User: An arginine juts from a strand at the site of interest on my target, the fetuin-A-type cystatin domain of antihemorrhagic factor HSF from Protobothrops flavoviridis. What suits this surface?

Target: RNCSKCPILLPPNNPHVVDSVEYVLNKHNEKLSGHIYEVLEISRGQHKYEPEAYYLEFVIVEINCTAQEAHDDHHQCHPYTAGEDHIAFCRSTVFRSHASLEKPKDEKFESNCV

Starting nanobody: EVQLVESGGGLVQAGGSLRLFCAASGFTVSEAISAWLRQAPGKRREWVAMILRRGKTLYADSVKDRFTISRDNAKNTVSLQMNSLKPEDTAIYFCAAVVFDYDDPDEVSLHWGQGTQVTVSS

Modelled complex:
């Protein structure tokens, strides 16, 4: 049976899944003027061949650093551990415009985090 | 319809133990992220314990090594075992779940129970 248009489940540690989550997170963090987020867990990843896309479910946590502070080797960053508003649960789709073997760059994506 | 119903709260002496239960309907707990939060009077609601979809557990520092979150997939419940209780653990405890809607691939929703009171006396 050929189902080239059906999404398939990938392990959460699959490199393409990881790269796709990091791409979405980096795009999310680029828009922030305040504290940024890091990945706490990748919950699920799926891949669809035509049109090529990754479907991602992951958990992020706010850290006590801005993007600039996180790049500073002399500034220590720690995740917040209190308050429900520091952890977000995201469902995202990354669409691929070229071969899926490369890391995402300038790819279209959709994301909804609660 | 997603529903979460907490039970097992009550009055307990400091140093005692209590087990909270959260009965879930409208979704499967193994497919969701589940958590316990608490709110003391005049305080912000704070998360206490969380169990992620893949089974990883997370705890607030104030309850680490005293509280244990678990889920029972057969009964579709989440529980919180609370040991070595202290008066500062007094709060309304809420069960919460993050549910991923597979019919709408971009939808994720957060749901709350009504809460159960835990009072720890000295």
């Amino acid at each position: 049976r050929n189902c080239s248009k059906c999404p398939i489940l990938l392990p959460p540690n699959n490199p393409h899944v990881v790269d796709s989550v990091e791409y979405v997170l980096n795009k999310h963090n680029e828009k922030l003027s305040g504290h940024i987020y890091e990945v706490l867990e990748i919950s699920r990843g799926q891949h669809k061949y035509e049109p090529e896309a990754y479907y991602l479910e992951f958990v992020i946590v706010e850290i006590n650093c801005t993007a600039q502070e996180a790049h500073d080797d002399h500034h220590q960053c720690h995740p917040y551990t209190a308050g429900e508003d520091h952890i977000a649960f995201c469902r995202s789709t990354v669409f691929r415009s070229h071969a899926s073997l490369e890391k995402p760059k300038d790819e279209k994506f959709e994301s909804n985090c609660v | 319809e997603v529903q979460l119903v907490e039970s097992g709260g009550g009055l307990v002496q400091a140093g005692g133990s209590l087990r909270l239960f959260c009965a879930a309907s409208g979704f499967t707990v193994s497919e969701a992220i589940s958590a316990w939060l608490r709110q003391a009077p005049g305080k912000r609601r704070e998360w206490v314990a969380m169990i992620l979809r893949r089974g990883k557990t997370l705890y607030a520092d104030s309850v680490k090594d005293r509280f244990t979150i678990s889920r029972d997939n057969a009964k579709n419940t989440v529980s919180l075992q609370m040991n070595s209780l202290k008066p500062e653990d007094t709060a309304i405890y809420f069960c919460a779940a993050v549910v991923f809607d597979y019919d709408d691939p971009d939808e994720v929703s957060l749901h709350w129970g009504q809460g159960t009171q835990v009072t720890v006396s000295s």

Model: Every structure and change in binding here comes from computation, not measurement. Numbering runs sequentially along each chain rather than following an antibody scheme.

User: The starting binder has no reliable pose, so its contacts are unknown. R54L in CDR2 with V98F in CDR3: keep or toss?

Model: Toss; predicted binding worsens. The variant also lacks a reliable pose, so contacts cannot explain why.

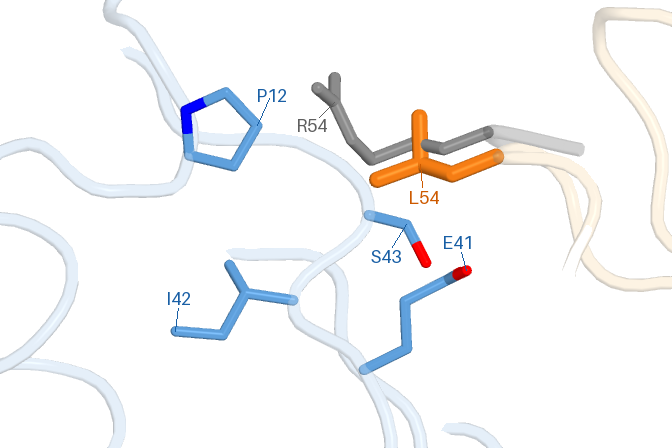
R54L near target P12, E41, I42 and S43, with the old side chain gray, the new one orange and target residues blue. Here and below, any dashes link polar atoms that lie close in one sampled model; the discussion ignores those that don't recur across predictions.

User: Claim: a variant with R54K and V98Y binds about as well as the start. True or false?

Model: False; it is predicted to bind worse. Its placement is again uncertain, and neither mutation can be blamed individually.

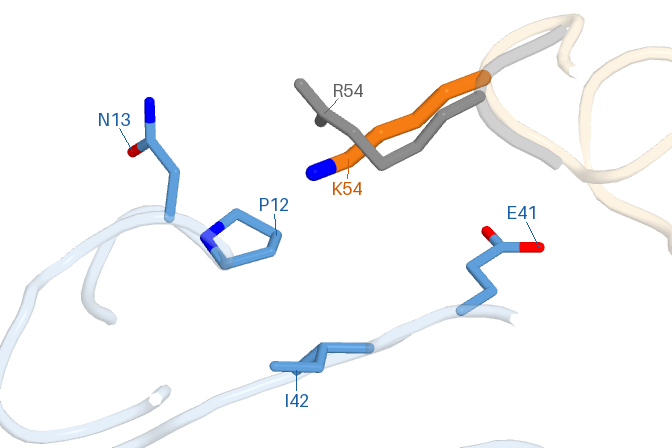
R54K near target P12, N13, E41 and I42, with the old binder laid onto the new pose.

User: Classify I33H, in CDR1 of the starting binder: enhancing, neutral or detrimental?

Model: Enhancing, by prediction. A credible pose emerges, with binder H33 against target V59 and F89. Its flat, partly polar ring may fit this patch better than branched isoleucine. This becomes the best design so far.

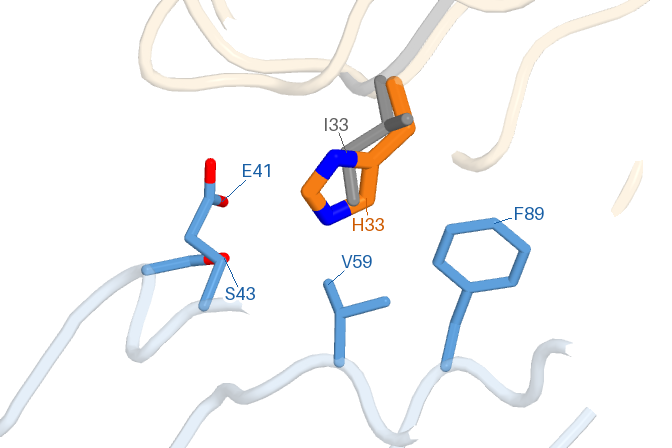
I33H beside target E41, S43, V59 and F89.

User: Binder D104, in CDR3, makes a backbone hydrogen bond to that target arginine, R91. What's the verdict on D104N?

Model: Indifferent: no real predicted change. N104 only grazes R91, suggesting that neither the bond nor the negative charge is essential. D104 stays.

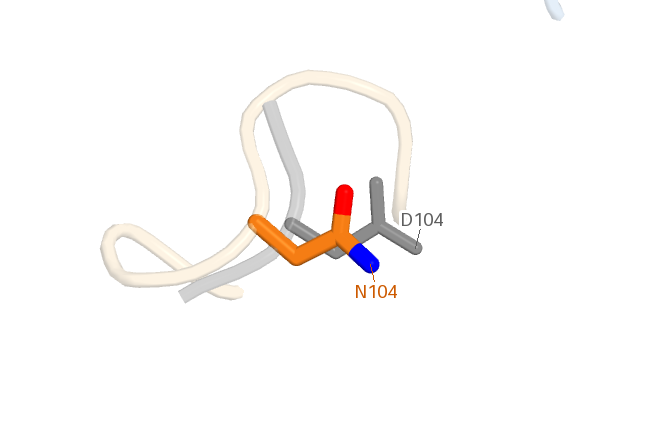
D104N, with no target residue close enough to draw.

User: Binder F100, also in CDR3, rests against target E57 and R91. Does F100H strengthen or weaken the complex?

Model: It weakens the modelled complex. H100 keeps E57 but loses R91. Binder D101 and E107 also lose their backbone hydrogen bonds to R91, and binder R54 leaves target S43. The larger, nonpolar phenyl ring may brace the loop, and it stays.

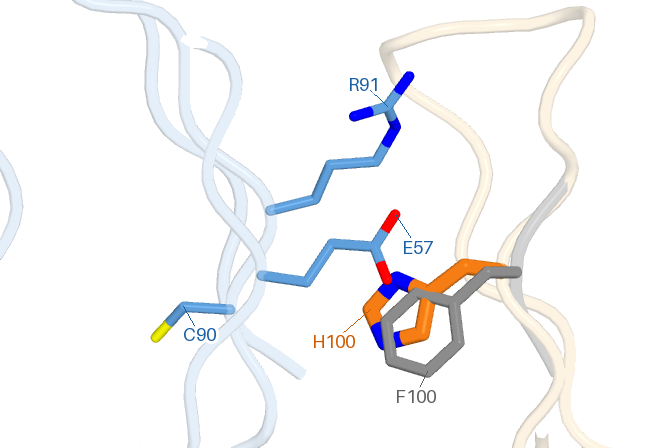
F100H beside target E57, C90 and R91.

User: In CDR2, K56 lies against target L40. In CDR3, D106 sits near the like-charged target E110 and makes a backbone hydrogen bond to target N112. K56W with D106N: keep or toss?

Model: Toss; computed binding worsens. N106 keeps the backbone bond and hydrogen-bonds to target T93 and E110, but W56 merely brushes target L40 and E41, and binder framework residue W47 loses target E84. A poorly seated tryptophan might outweigh the charge relief, though the effects are not separated.

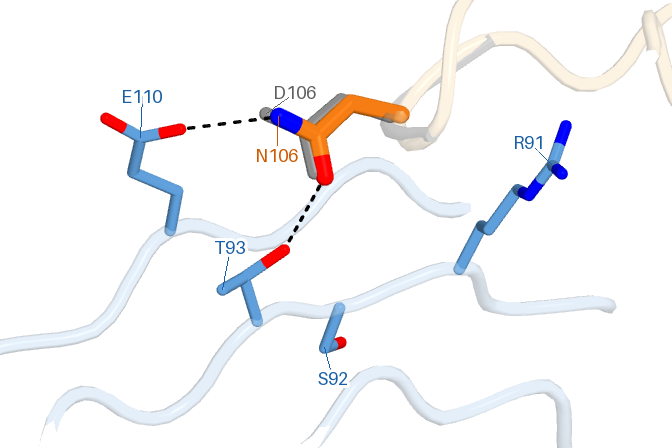
D106N beside target R91, S92, T93 and E110.

User: Binder G55, in CDR2, has no lasting target contact, while V108, in CDR3, meets target V114. Claim: G55L with V108W binds about as well as the best design so far. True or false?

Model: False; predicted binding is far worse, with no dependable pose, so both are dropped. Tryptophan may crowd the interface, or the CDR2 turn may need glycine's flexibility.

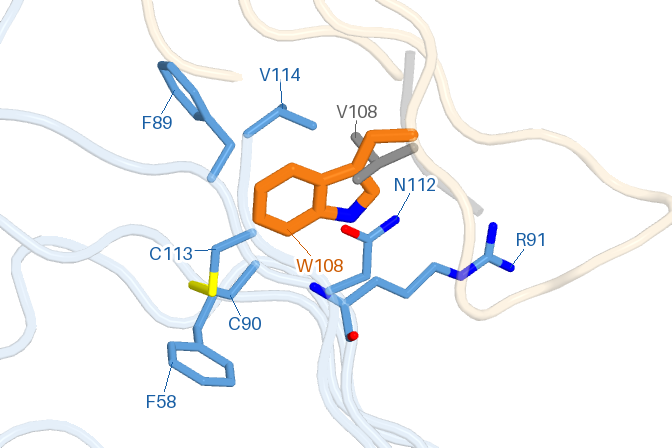
V108W laid onto the earlier design's pose, among target residues including F89, R91, N112 and V114.

User: Back to binder F100 and its target partners, E57 and R91. Is F100L enhancing, neutral or detrimental?

Model: Detrimental to predicted affinity, so F100 stays. L100 touches only E57, and binder W47 loses target E84. Both replacements give up R91, which suggests that phenylalanine's broad face matters more than hydrophobicity alone.

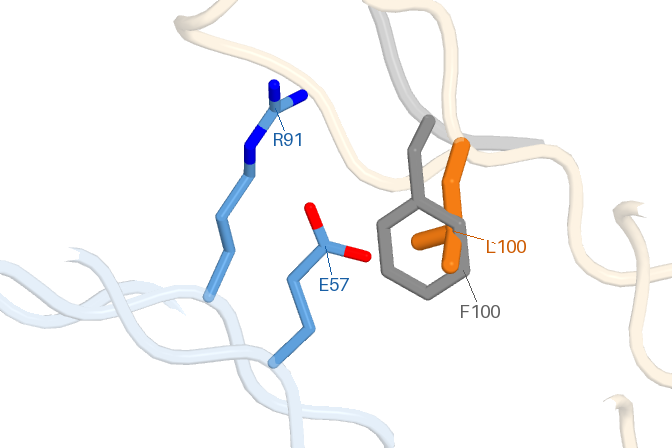
F100L beside target E57 and R91.

User: Binder M50, in CDR2, nestles against target I87 and F89. What's the verdict on M50E?

Model: Unfavorable: much weaker predicted binding, and no trustworthy pose. Burying a carboxylate against those nonpolar side chains probably strips away its water without compensation. M50 stays.

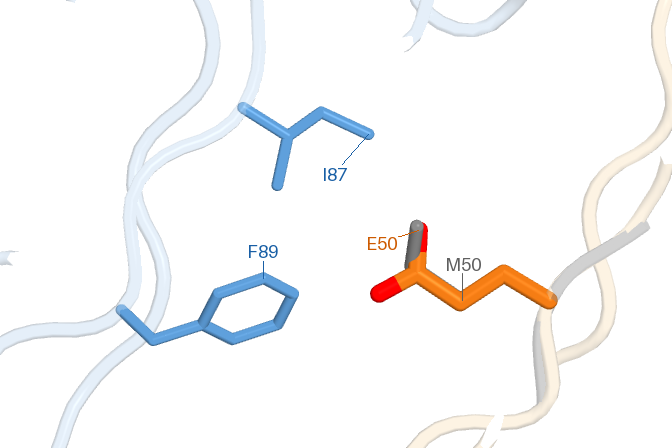
M50E laid onto the earlier design's pose, beside target I87 and F89.

User: Binder V108 contacts target V114. Does V108P strengthen or weaken the complex?

Model: Neither, in the prediction. Proline still meets V114, although binder E107 loses its backbone hydrogen bond to target R91. A compact nonpolar residue seems sufficient here. V108 is retained.

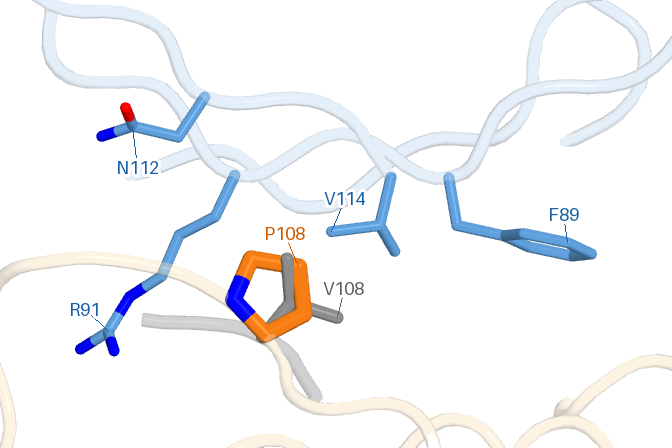
V108P beside target F89, R91, N112 and V114.

User: Binder K56 leans on target L40. K56Y alone: keep or toss?

Model: Toss; binding is expected to worsen. Y56 still meets L40, binder L58 joins it there, and binder H33 gains a hydrogen bond to target S43. These contacts don't explain the decline.

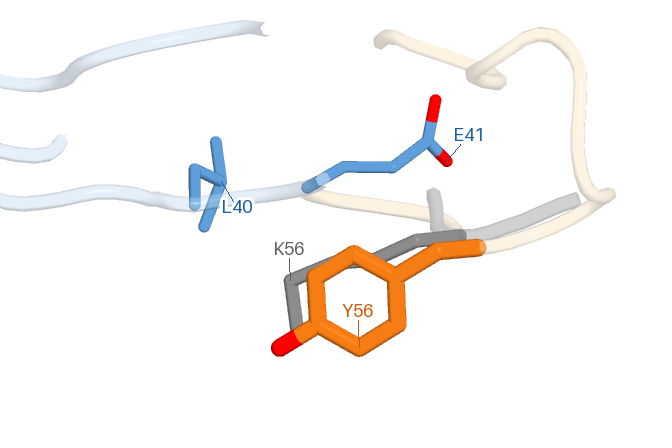
K56Y beside target L40 and E41.

User: Binder D106 has its backbone bond to target N112 and its charge near target E110. Claim: D106L leaves binding about equal. True or false?

Model: False; the variant is predicted to bind better. L106 keeps the backbone bond and packs against target S92 and E110, probably trading repulsion for close contact. Asparagine also removes the charge, but K56W may mask any benefit in that variant. D106L joins I33H in the best design so far.

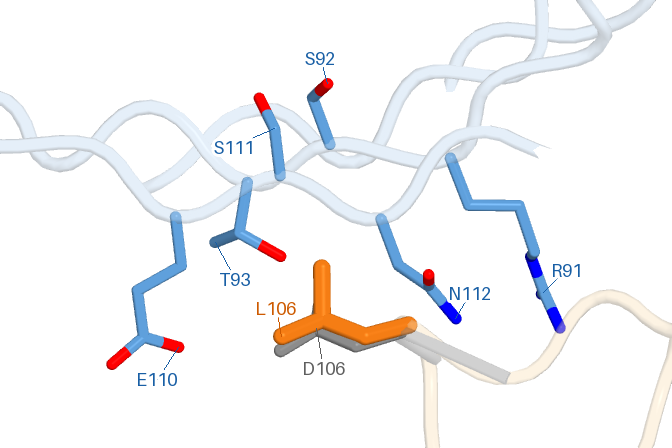
D106L among target R91, S92, T93, E110, S111 and N112.

User: Binder R54 now lies along target P12, E41 and S43, with a backbone hydrogen bond to E41, and binder V98 touches target F89. How would you classify R54K with V98L?

Model: Strongly detrimental in the prediction, leaving no convincing pose. Lysine may not reproduce arginine's broad contact, or leucine may crowd F89. Every variant that changes these positions fares worse, but they always change together. Neither mutation is kept.

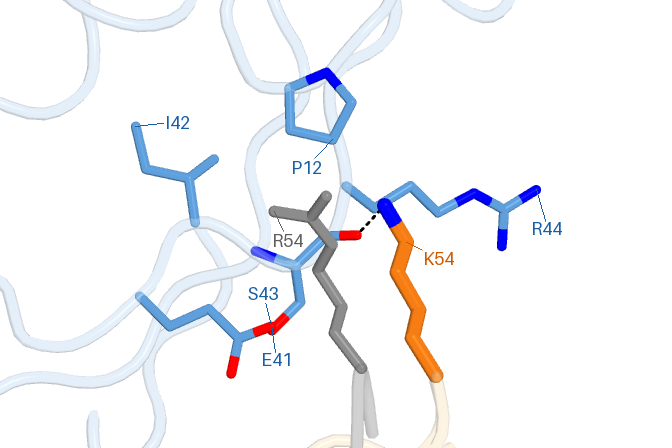
R54K beside target P12, E41, I42, S43 and R44.

User: In CDR2, R53 forms a salt bridge with target E57 but sits near the positive target R44. In CDR3, Y102 skims target R91. What's the verdict on R53M with Y102P?

Model: Favorable: stronger predicted binding. M53 settles against target S43 and R44, binder H33 gains a hydrogen bond to S43, and P102 makes no persistent contact. Relieving repulsion may outweigh losing the salt bridge, or proline may stiffen the loop. Neither earns sole credit, and both carry forward.

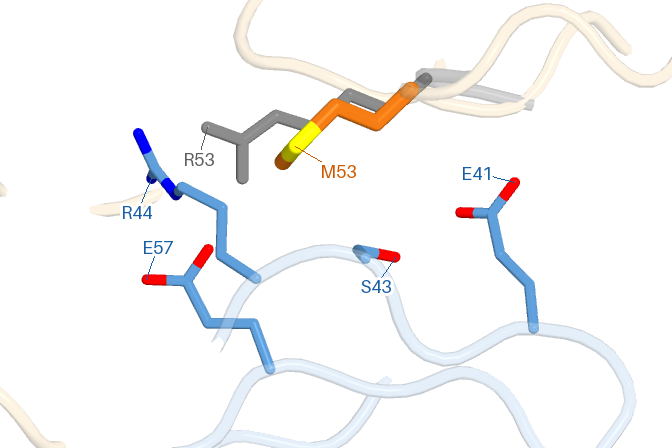
R53M beside target E41, S43, R44 and E57.

User: Binder Y59, in CDR2, has no consistent target partner. Does Y59S strengthen or weaken the complex?

Model: It is predicted to do neither. S59 just reaches target T81, so the position is probably peripheral. Y59 stays.

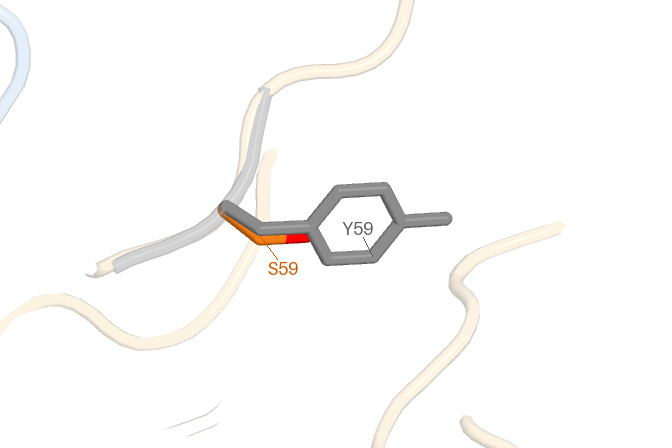
Y59S, with no target residue near enough to show.

User: Binder M53 rests on target S43 and R44, and E107, in CDR3, makes a backbone hydrogen bond to target R91. M53Q with E107G: keep or toss?

Model: Either; computed binding is about the same. Q53 only lightly touches target E41 and S43, binder H33 loses its bond to S43, and binder L106 gains contact with target S111. G107 preserves the backbone bond, which evidently needs no side chain. Neither mutation is carried forward.

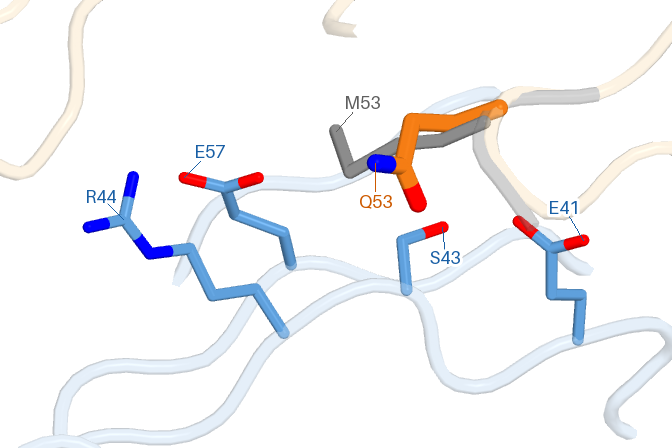
M53Q beside target E41, S43, R44 and E57.

User: Which design is best overall?

Model: The one carrying I33H, R53M, Y102P and D106L. It is predicted to bind far better than the start, with a confidently modelled interface.

Final nanobody: EVQLVESGGGLVQAGGSLRLFCAASGFTVSEAHSAWLRQAPGKRREWVAMILMRGKTLYADSVKDRFTISRDNAKNTVSLQMNSLKPEDTAIYFCAAVVFDPDDPLEVSLHWGQGTQVTVSS

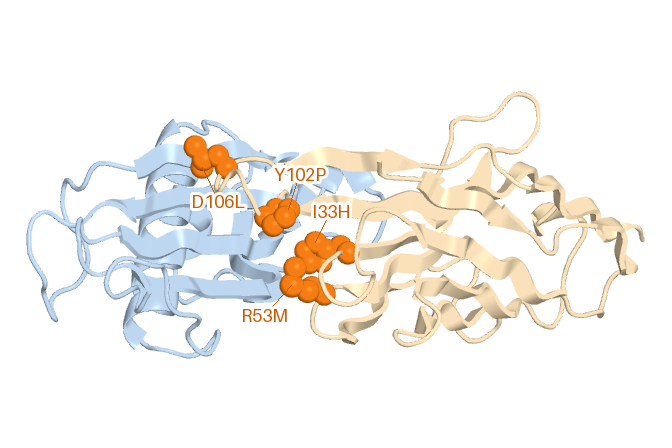
The whole final complex, with the target pale blue, the binder pale orange and side chains that differ from the start as orange spheres.

User: What does this target want from a binder?

Model: The predictions favor a CDR3 that holds target R91 through backbone hydrogen bonds from D101, D104, P105 and E107, with phenylalanine at binder position 100 alongside. They also favor leucine at binder position 106, beside target E110, and a compact nonpolar residue at 108, against target V114.

Around target F89, they favor binder H33 and the nonpolar M50 and V98. Along target L40 to R44, they favor binder L52, R54 and K56, probably with an uncharged residue at 53. Binder W47 covers target A82 to E84.

They disfavor an acid at binder position 50, smaller replacements for F100, bulky aromatics at 56 and, apparently, like charges facing across the interface. Changing binder positions 54 and 98 together, or enlarging 55 and 108 together, is also predicted to weaken binding.